The surface covered by this binder ran across helices of a DinB-like domain-containing protein from Flavobacteriaceae and onto a neighbouring loop and the C-terminal tail. The helices mixed exposed hydrophobic side chains with polar and charged ones, while the loop was rich in glutamate. The binder was an 83-residue miniprotein that met this surface with its second and third helices.

The target sequence: MNTKLIDSLLNTLFKSKNLLIEINDSSYCCKEVGPYYSSVGSHIRHVLDFYKCIFNGLEKKYVNLVSRERDQRIENDCNCAISEIEAIADKLKALNDIDLNLLLNVEDDLGNGNITLQYTLAALLAQANGHAIHHYAIIGYILDRLDIEIEDENFGYNPTTPKNVLKNTKAS

The starting binder: NPIADGFRALIASLRAAYASGPDRKQAREVLRVGFKALLAIKRAAKYLLKYGPLSDGERERLRKQYNQLIKQAKQALQPITYI

Here is the predicted structure of the unmutated complex.
């Protein structure tokens, strides 16, 4: 379970690293695309903040998803974000030797104020993976509106979505 | 076949850079160059498949060759991605 889960998390996380290598800071920071008017950088920061909340709570077995650090450098600098991705990846690799059935108390707000839920670490990590794919799908629409093509044809797709081997491109 | 030659050159370059033991900064630069080259080759192949003076048999062979070469390029990128 650990190796398959951790490799899946790393594969998903590294899609963001590869994206950030391909685009420049101007595209990364652009907030001109509706309906949210949020940048690629904002969505990447949300993905990374979720993981940081998990790792910050591991020692005390208490994860707070409501109160998050908001390091603006991550939103504005591709290289800063890449370095944070690499740090999170190293921490994920270290989980191969940890019992992923460890129970955590997780504070969250689903829209009606704070609640505390009990998770296994594995389930919380699986939620982090789905949270990342959610933001990647939004990033995919932002990139399309900016007319930016990236190498990863399946960026923002679920891993179980049937993959097209060759896709049509927009006429330019 | 210039598209197949382009893929083979890209794959050889990626493997040589990784075999020399790159640090993370070098790996990022190799990936950036590799992604740019791969996109250019993909665009050329898609243009030939859509507008090129190819027979139906030639189109099917190019499509199959493209898919195989993409798989090989992704395998060559995997070690660099994990650095």
């Amino acid at each position: 379970m650990n190796t398959k889960l951790i490799d899946s998390l790393l594969n998903t996380l590294f899609k963001s690293k590869n994206l950030l290598i391909e685009i420049n800071d101007s595209s990364y920071c652009c907030k001109e695309v509706g309906p949210y008017y949020s940048s690629v950088g904002s969505h990447i920061r949300h993905v990374l903040d979720f993981y940081k909340c998990i790792f910050n709570g591991l020692e005390k077995k208490y994860v707070n998803l409501v109160s998050r650090e908001r390091d603006q450098r991550i939103e504005n600098d591709c290289n800063c974000a890449i370095s944070e991705i690499e740090a999170i990846a190293d921490k994920l690799k270290a989980l191969n030797d940890i019992d992923l059935n460890l129970l955590l108390n997780v504070e969250d707000d689903l829209g009606n104020g704070n609640i505390t839920l009990q998770y296994t670490l594995a389930a919380l990590l699986a939620q982090a993976n789905g949270h990342a794919i959610h933001h990647y799908a939004i990033i995919g629409y932002i990139l399309d509106r900016l007319d930016i093509e990236i190498e990863d044809e399946n960026f923002g797709y679920n891993p179980t979505t049937p993959k097209n081997v060759l896709k049509n491109t927009k006429a330019s | 076949n210039p598209i197949a030659d382009g893929f083979r050159a890209l794959i050889a370059s990626l493997r040589a850079a990784y075999a020399s033991g790159p640090d993370r900064k070098q790996a990022r630069e190799v990936l950036r160059v590799g992604f740019k080259a791969l996109l250019a080759i993909k665009r050329a192949a898609k243009y030939l498949l859509k507008y090129g003076p190819l027979s139906d048999g030639e189109r099917e062979r190019l499509r199959k060759q493209y898919n195989q070469l993409i798989k090989q390029a992704k395998q060559a990128l995997q070690p660099i991605t994990y650095i």

Every structure and every effect on binding described here came from computation, with nothing measured in an experiment. At each step, a script made a few substitutions in the template, meaning the best design so far.

The first step tested Y66→F/K74→R, and the variant was predicted to bind far more strongly than the starting design. Both positions lay on helix 3. F66 rested against the target's L166 just as the tyrosine had. K74 had only grazed the target's E151, whereas R74 formed a salt bridge with it and leaned on N164. Elsewhere, binder residues R28, K42 and T81 gained hydrogen bonds to target residues S83, N164 and N18, respectively. Arginine's longer reach may have helped seat the binder, though neither substitution was tested alone. Both went into the template.

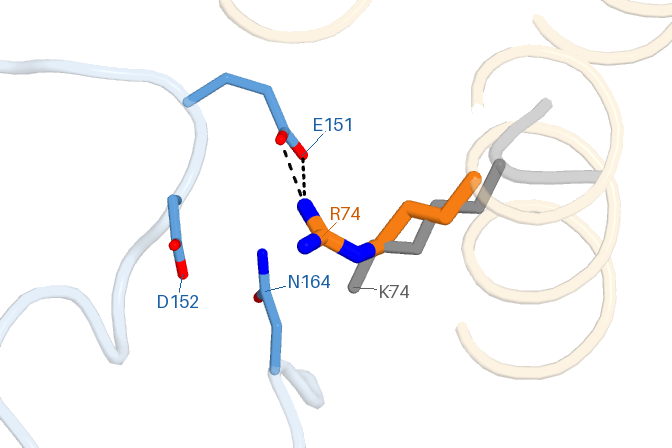
K74→R beside target residues E151, D152 and N164, with the old side chain in gray, the new one in orange and the target's residues in blue. These views use one predicted model apiece and draw its polar contacts as dashes; some don't hold up in repeat predictions, and the text doesn't count them.

With R32→K/R74→E applied, binding was expected to weaken sharply. R32, on helix 2, had lain against the target's I21, and R74 had paired with its E151. The variant could not be placed reliably on the target, so its contacts were unknown. Repulsion between the new glutamate and the acidic loop was a likely cause.

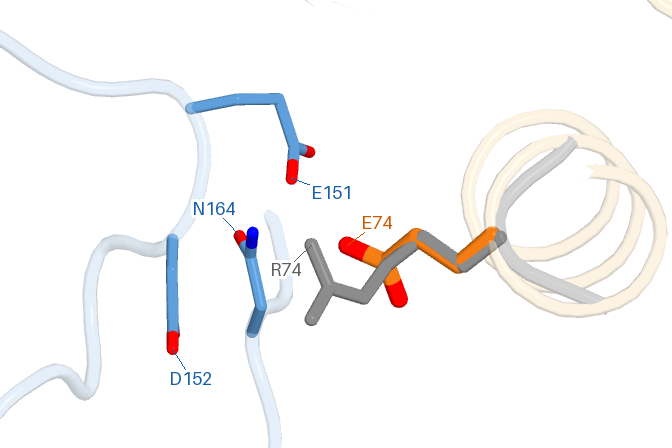
R74→E laid onto the earlier design's pose, near target residues E151, D152 and N164.

For L39→K/D56→K, predicted binding held about steady, and the template was kept. On helix 2, L39 had touched the target's E149 and I150, but K39 only brushed E149. On helix 3, position 56 lost its salt bridge to the target's K170. The binder shifted, and its R74 gained a salt bridge to target E153 while its R43 lost one to E149. Such gains and losses may have cancelled out.

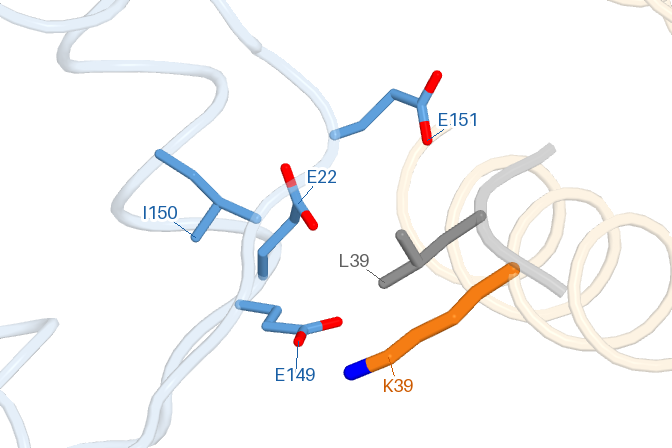
L39→K with target residues E22, E149, I150 and E151.

In the model, L39→Y/L49→A hindered binding severely. Besides the loop contacts of L39, this put at risk those of L49, farther along helix 2, which had nestled against the target's L166 and made a backbone hydrogen bond to T169. No dependable bound arrangement emerged. Tyrosine may have crowded the loop, or alanine may have left the tail unsupported.

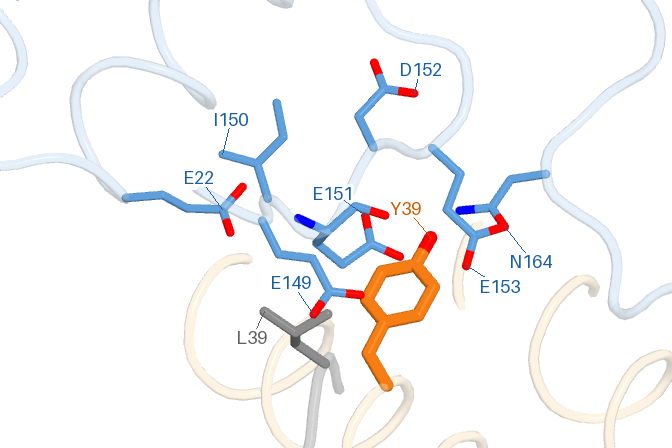
L39→Y superimposed on the earlier design's pose, with target residues including E22, E149, I150 and E151.

The L39→K/R74→K/Y82→M variant was computed to bind about as strongly as the template, and it was not adopted. This time K39 made a salt bridge to the target's E22 and a hydrogen bond to the backbone of E149, while K74 paired with target E151 and E153. At the end of helix 3, M82 gave up tyrosine's hydrogen bond to the target's N11 but kept the contacts with L10, F14 and K93. Preserving a positive charge at 74 and a hydrophobic surface at 82 seemed sufficient in this combination.

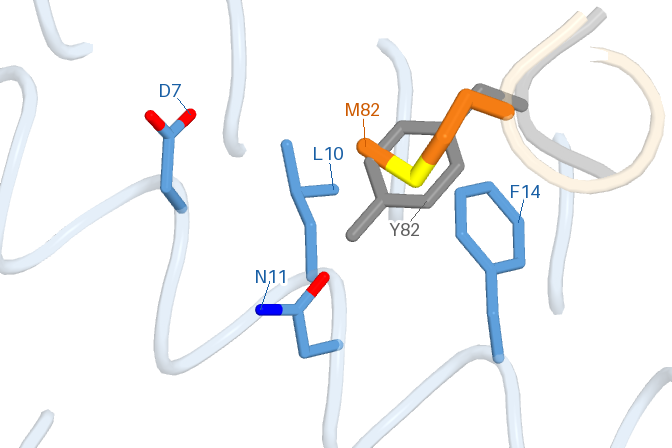
Y82→M with target residues D7, L10, N11 and F14.

When L38→H/Y82→F was introduced, the modelled interaction weakened greatly. H38, on helix 2, stayed against the target's E151 as leucine had, and even added a hydrogen bond to it. F82, however, had no lasting contact with the target, where tyrosine had engaged L10, N11, F14 and K93. The new hydrogen bond apparently could not make up for that end of helix 3 losing its hold.

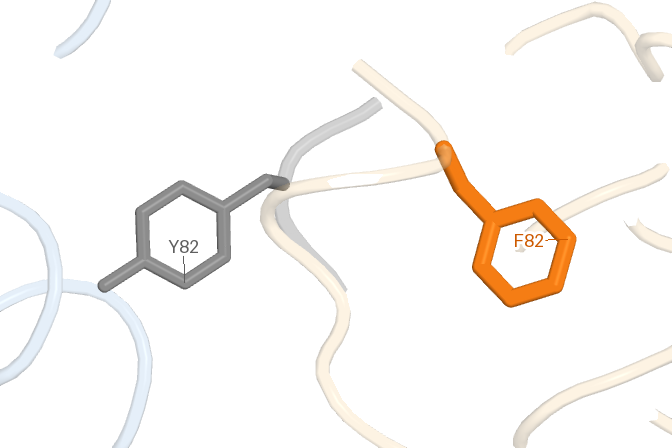
Y82→F with the old binder laid onto the new pose and no target residue close enough to draw.

For R24→L/F35→Y, both on helix 2, predicted binding was much lower. R24 had lain along the target's E86 and formed a salt bridge with D90, while leucine scarcely reached E86. Y35 gained a hydrogen bond to the target's N18 but lost phenylalanine's contact with I21. Removing a positive charge from an acidic patch was a plausible cost, though the added hydroxyl could also have contributed.

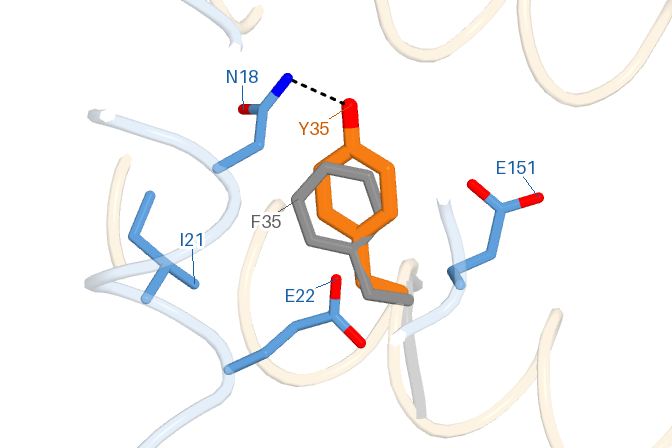
F35→Y among target residues N18, I21, E22 and E151.

The combination F35→K/L39→W/R59→D was predicted to hinder binding badly. In the template, F35 had covered the target's N18, I21, E22 and E151, L39 had met the acidic loop, and R59 on helix 3 had touched the target's K170. The variant's position was too uncertain to read contacts from. A partly buried lysine, an oversized tryptophan and an extra negative charge were all possible liabilities.

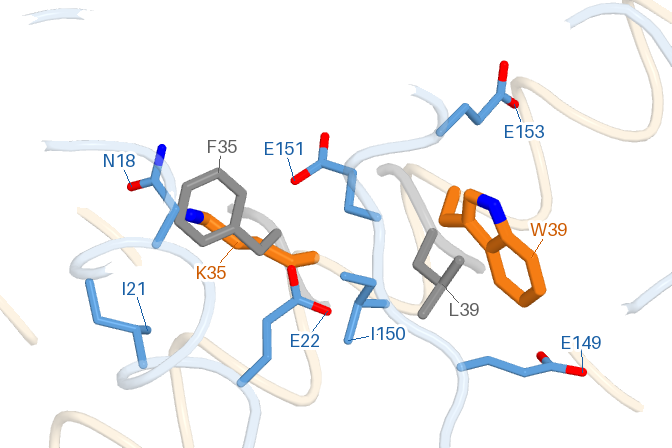
F35→K/L39→W with target residues including N18, I21, E22, E149 and E151.

Next came R24→H/L38→G, a variant expected to bind far less strongly than the template. It found no convincing placement on the target. Histidine, shorter than arginine and mostly neutral, probably could not replace the salt bridge to the target's D90. Glycine removed the side chain that had rested on the target's E151, and it may also have loosened helix 2.

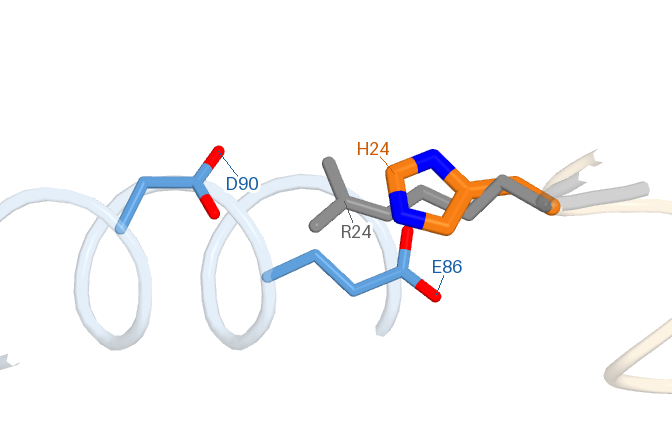
R24→H laid onto the earlier design's pose, beside target residues E86 and D90.

With F35→L/R43→K/Y51→H applied to helix 2, modelled binding strengthened, and all three substitutions joined the template. L35 kept the contacts with the target's N18, E22 and E151 but let go of I21. K43 preserved the salt bridge to the target's E149, and position 51 had no stable contact before or after. Binder L39 now also touched target E151, while binder K42 lost its hydrogen bond to N164. These small changes did not clearly explain the gain.

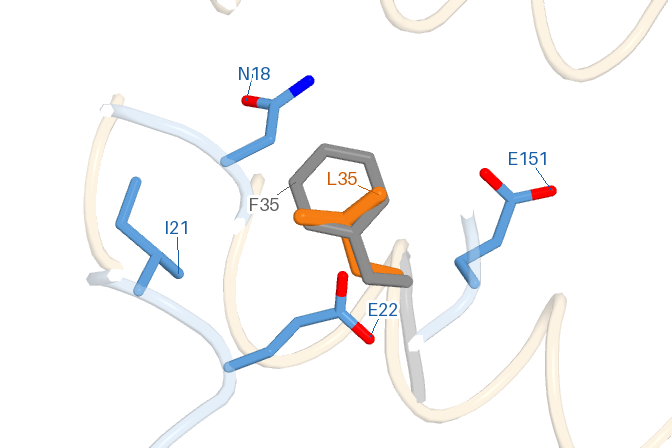
F35→L among target residues N18, I21, E22 and E151.

For R24→Y/L35→H, computed binding fell far below that of the new template. Y24 still lay against the target's E86 but could not form the salt bridge with D90. H35 hydrogen-bonded to the target's N18 and lost touch with E151. As with R24→L/F35→Y, a polar contact at 35 seemed poor compensation for lost charge pairing and packing.

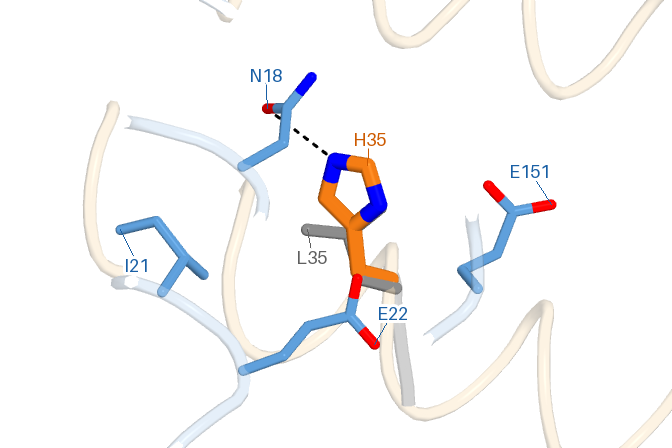
L35→H with target residues N18, I21, E22 and E151.

For this binder, K64→R/Q78→S was roughly neutral in predicted binding, and the template stayed as it was. Neither helix 3 position held on to the target before or after, which probably explained why the side chains mattered so little.

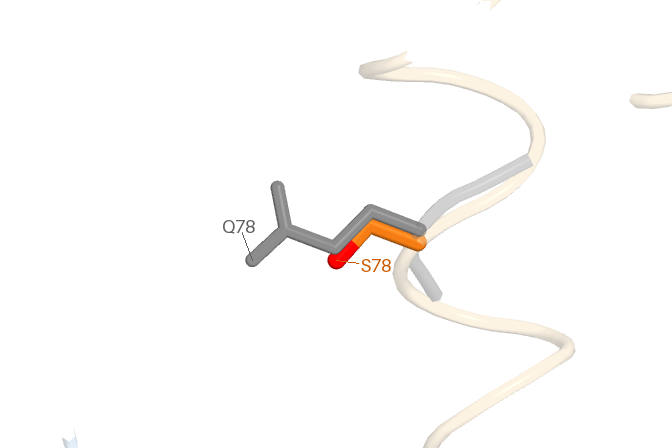
Q78→S, with no target residue near enough to be shown.

The R28→K/Y82→I variant was predicted to bind much less strongly than the template. On helix 2, K28 still touched the target's I82 but lost arginine's hydrogen bond to S83 and salt bridge to E86. The binder's new isoleucine kept its contacts with target F14 and K93 but no longer reached L10. Charge alone seemed insufficient at 28, where arginine's broad tip could span neighbouring partners, although the reduced packing at the other site may have shared the blame.

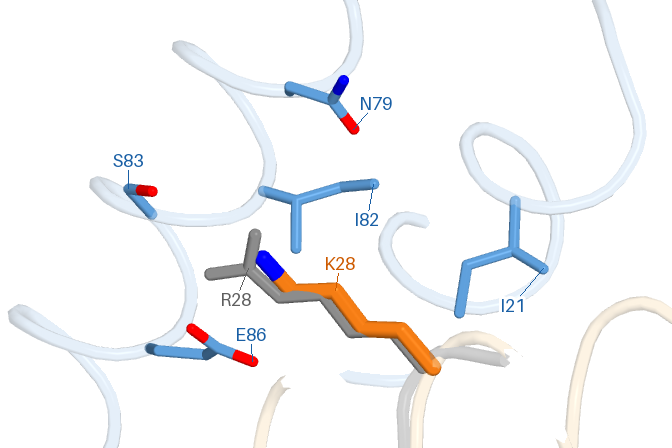
R28→K with target residues I21, N79, I82, S83 and E86.

When K46→E/R74→F was applied, the hold on the target was expected to weaken drastically. K46, on helix 2, had paired with the target's E153 and leaned on L166, while R74 had paired with its E151. No trustworthy complex was obtained. Reversing one positive charge and removing another probably spoiled the match with the acidic loop.

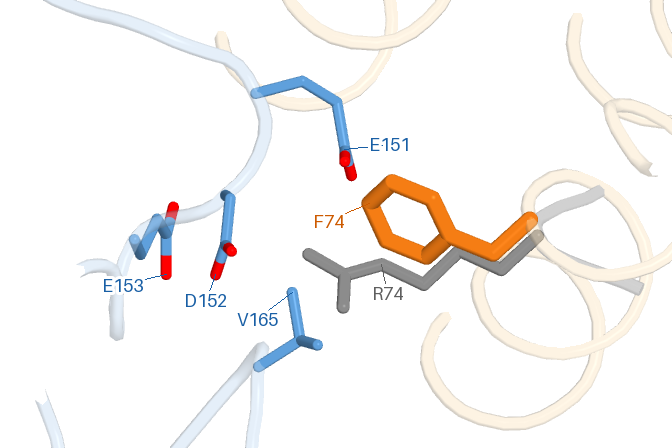
R74→F placed on the earlier design's pose, near target residues E151, D152, E153 and V165.

For R74→Y/Y82→F, predicted binding was lower. Y74 packed against and hydrogen-bonded to the target's E151 and N164, but the salt bridge was gone. F82 kept the template's contacts with target L10, F14 and K93, so its detachment alongside L38→H had not been inevitable. The missing charge at 74 was the likelier cause, though the pair did not isolate it.

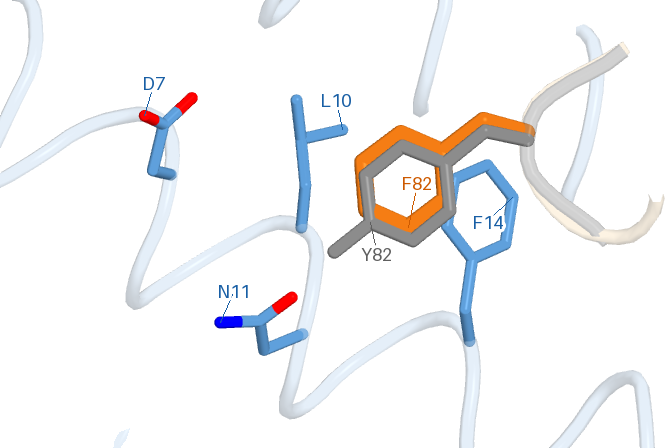
Y82→F beside target residues D7, L10, N11 and F14.

The best design overall was the template from the tenth step, carrying F35→L/R43→K/Y51→H/Y66→F/K74→R. It was predicted to bind far more strongly than the starting design, with a confidently modelled interface.

Its sequence: NPIADGFRALIASLRAAYASGPDRKQAREVLRVGLKALLAIKKAAKYLLKHGPLSDGERERLRKQFNQLIKQARQALQPITYI

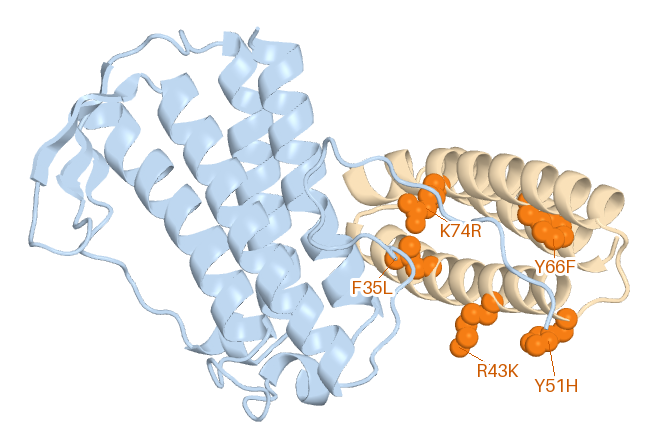
The whole final complex, with the target in pale blue, the binder in pale orange and the side chains that differ from the start as orange spheres.

Because substitutions always came in groups, the preferences at single positions remained inferences. Above all, the predictions favored positive side chains facing the target's acidic patches. That meant arginines at binder positions 24 and 28 for target D90 and E86, and K42, K46 and a lysine or arginine at 43 and 74 for the loop bearing E149, E151 and E153. Between these, they favored leucines at binder positions 31, 35, 38 and 39, with lysine tolerated at 39. On helix 3, R63, F66, N67 and I70 held the target's tail around L166, while T81 met its N18. Binder position 82 suited a side chain able to cover both L10 and F14 on the target, such as tyrosine or methionine.

The predictions disfavored designs that removed the positive charge at binder positions 24, 46 or 74, shortened R28 to lysine, put polar side chains at 35, introduced histidine or glycine at 38, or placed large aromatic rings at 39. In these models, a new hydrogen bond did not make up for giving up the salt bridge at 24 or 74.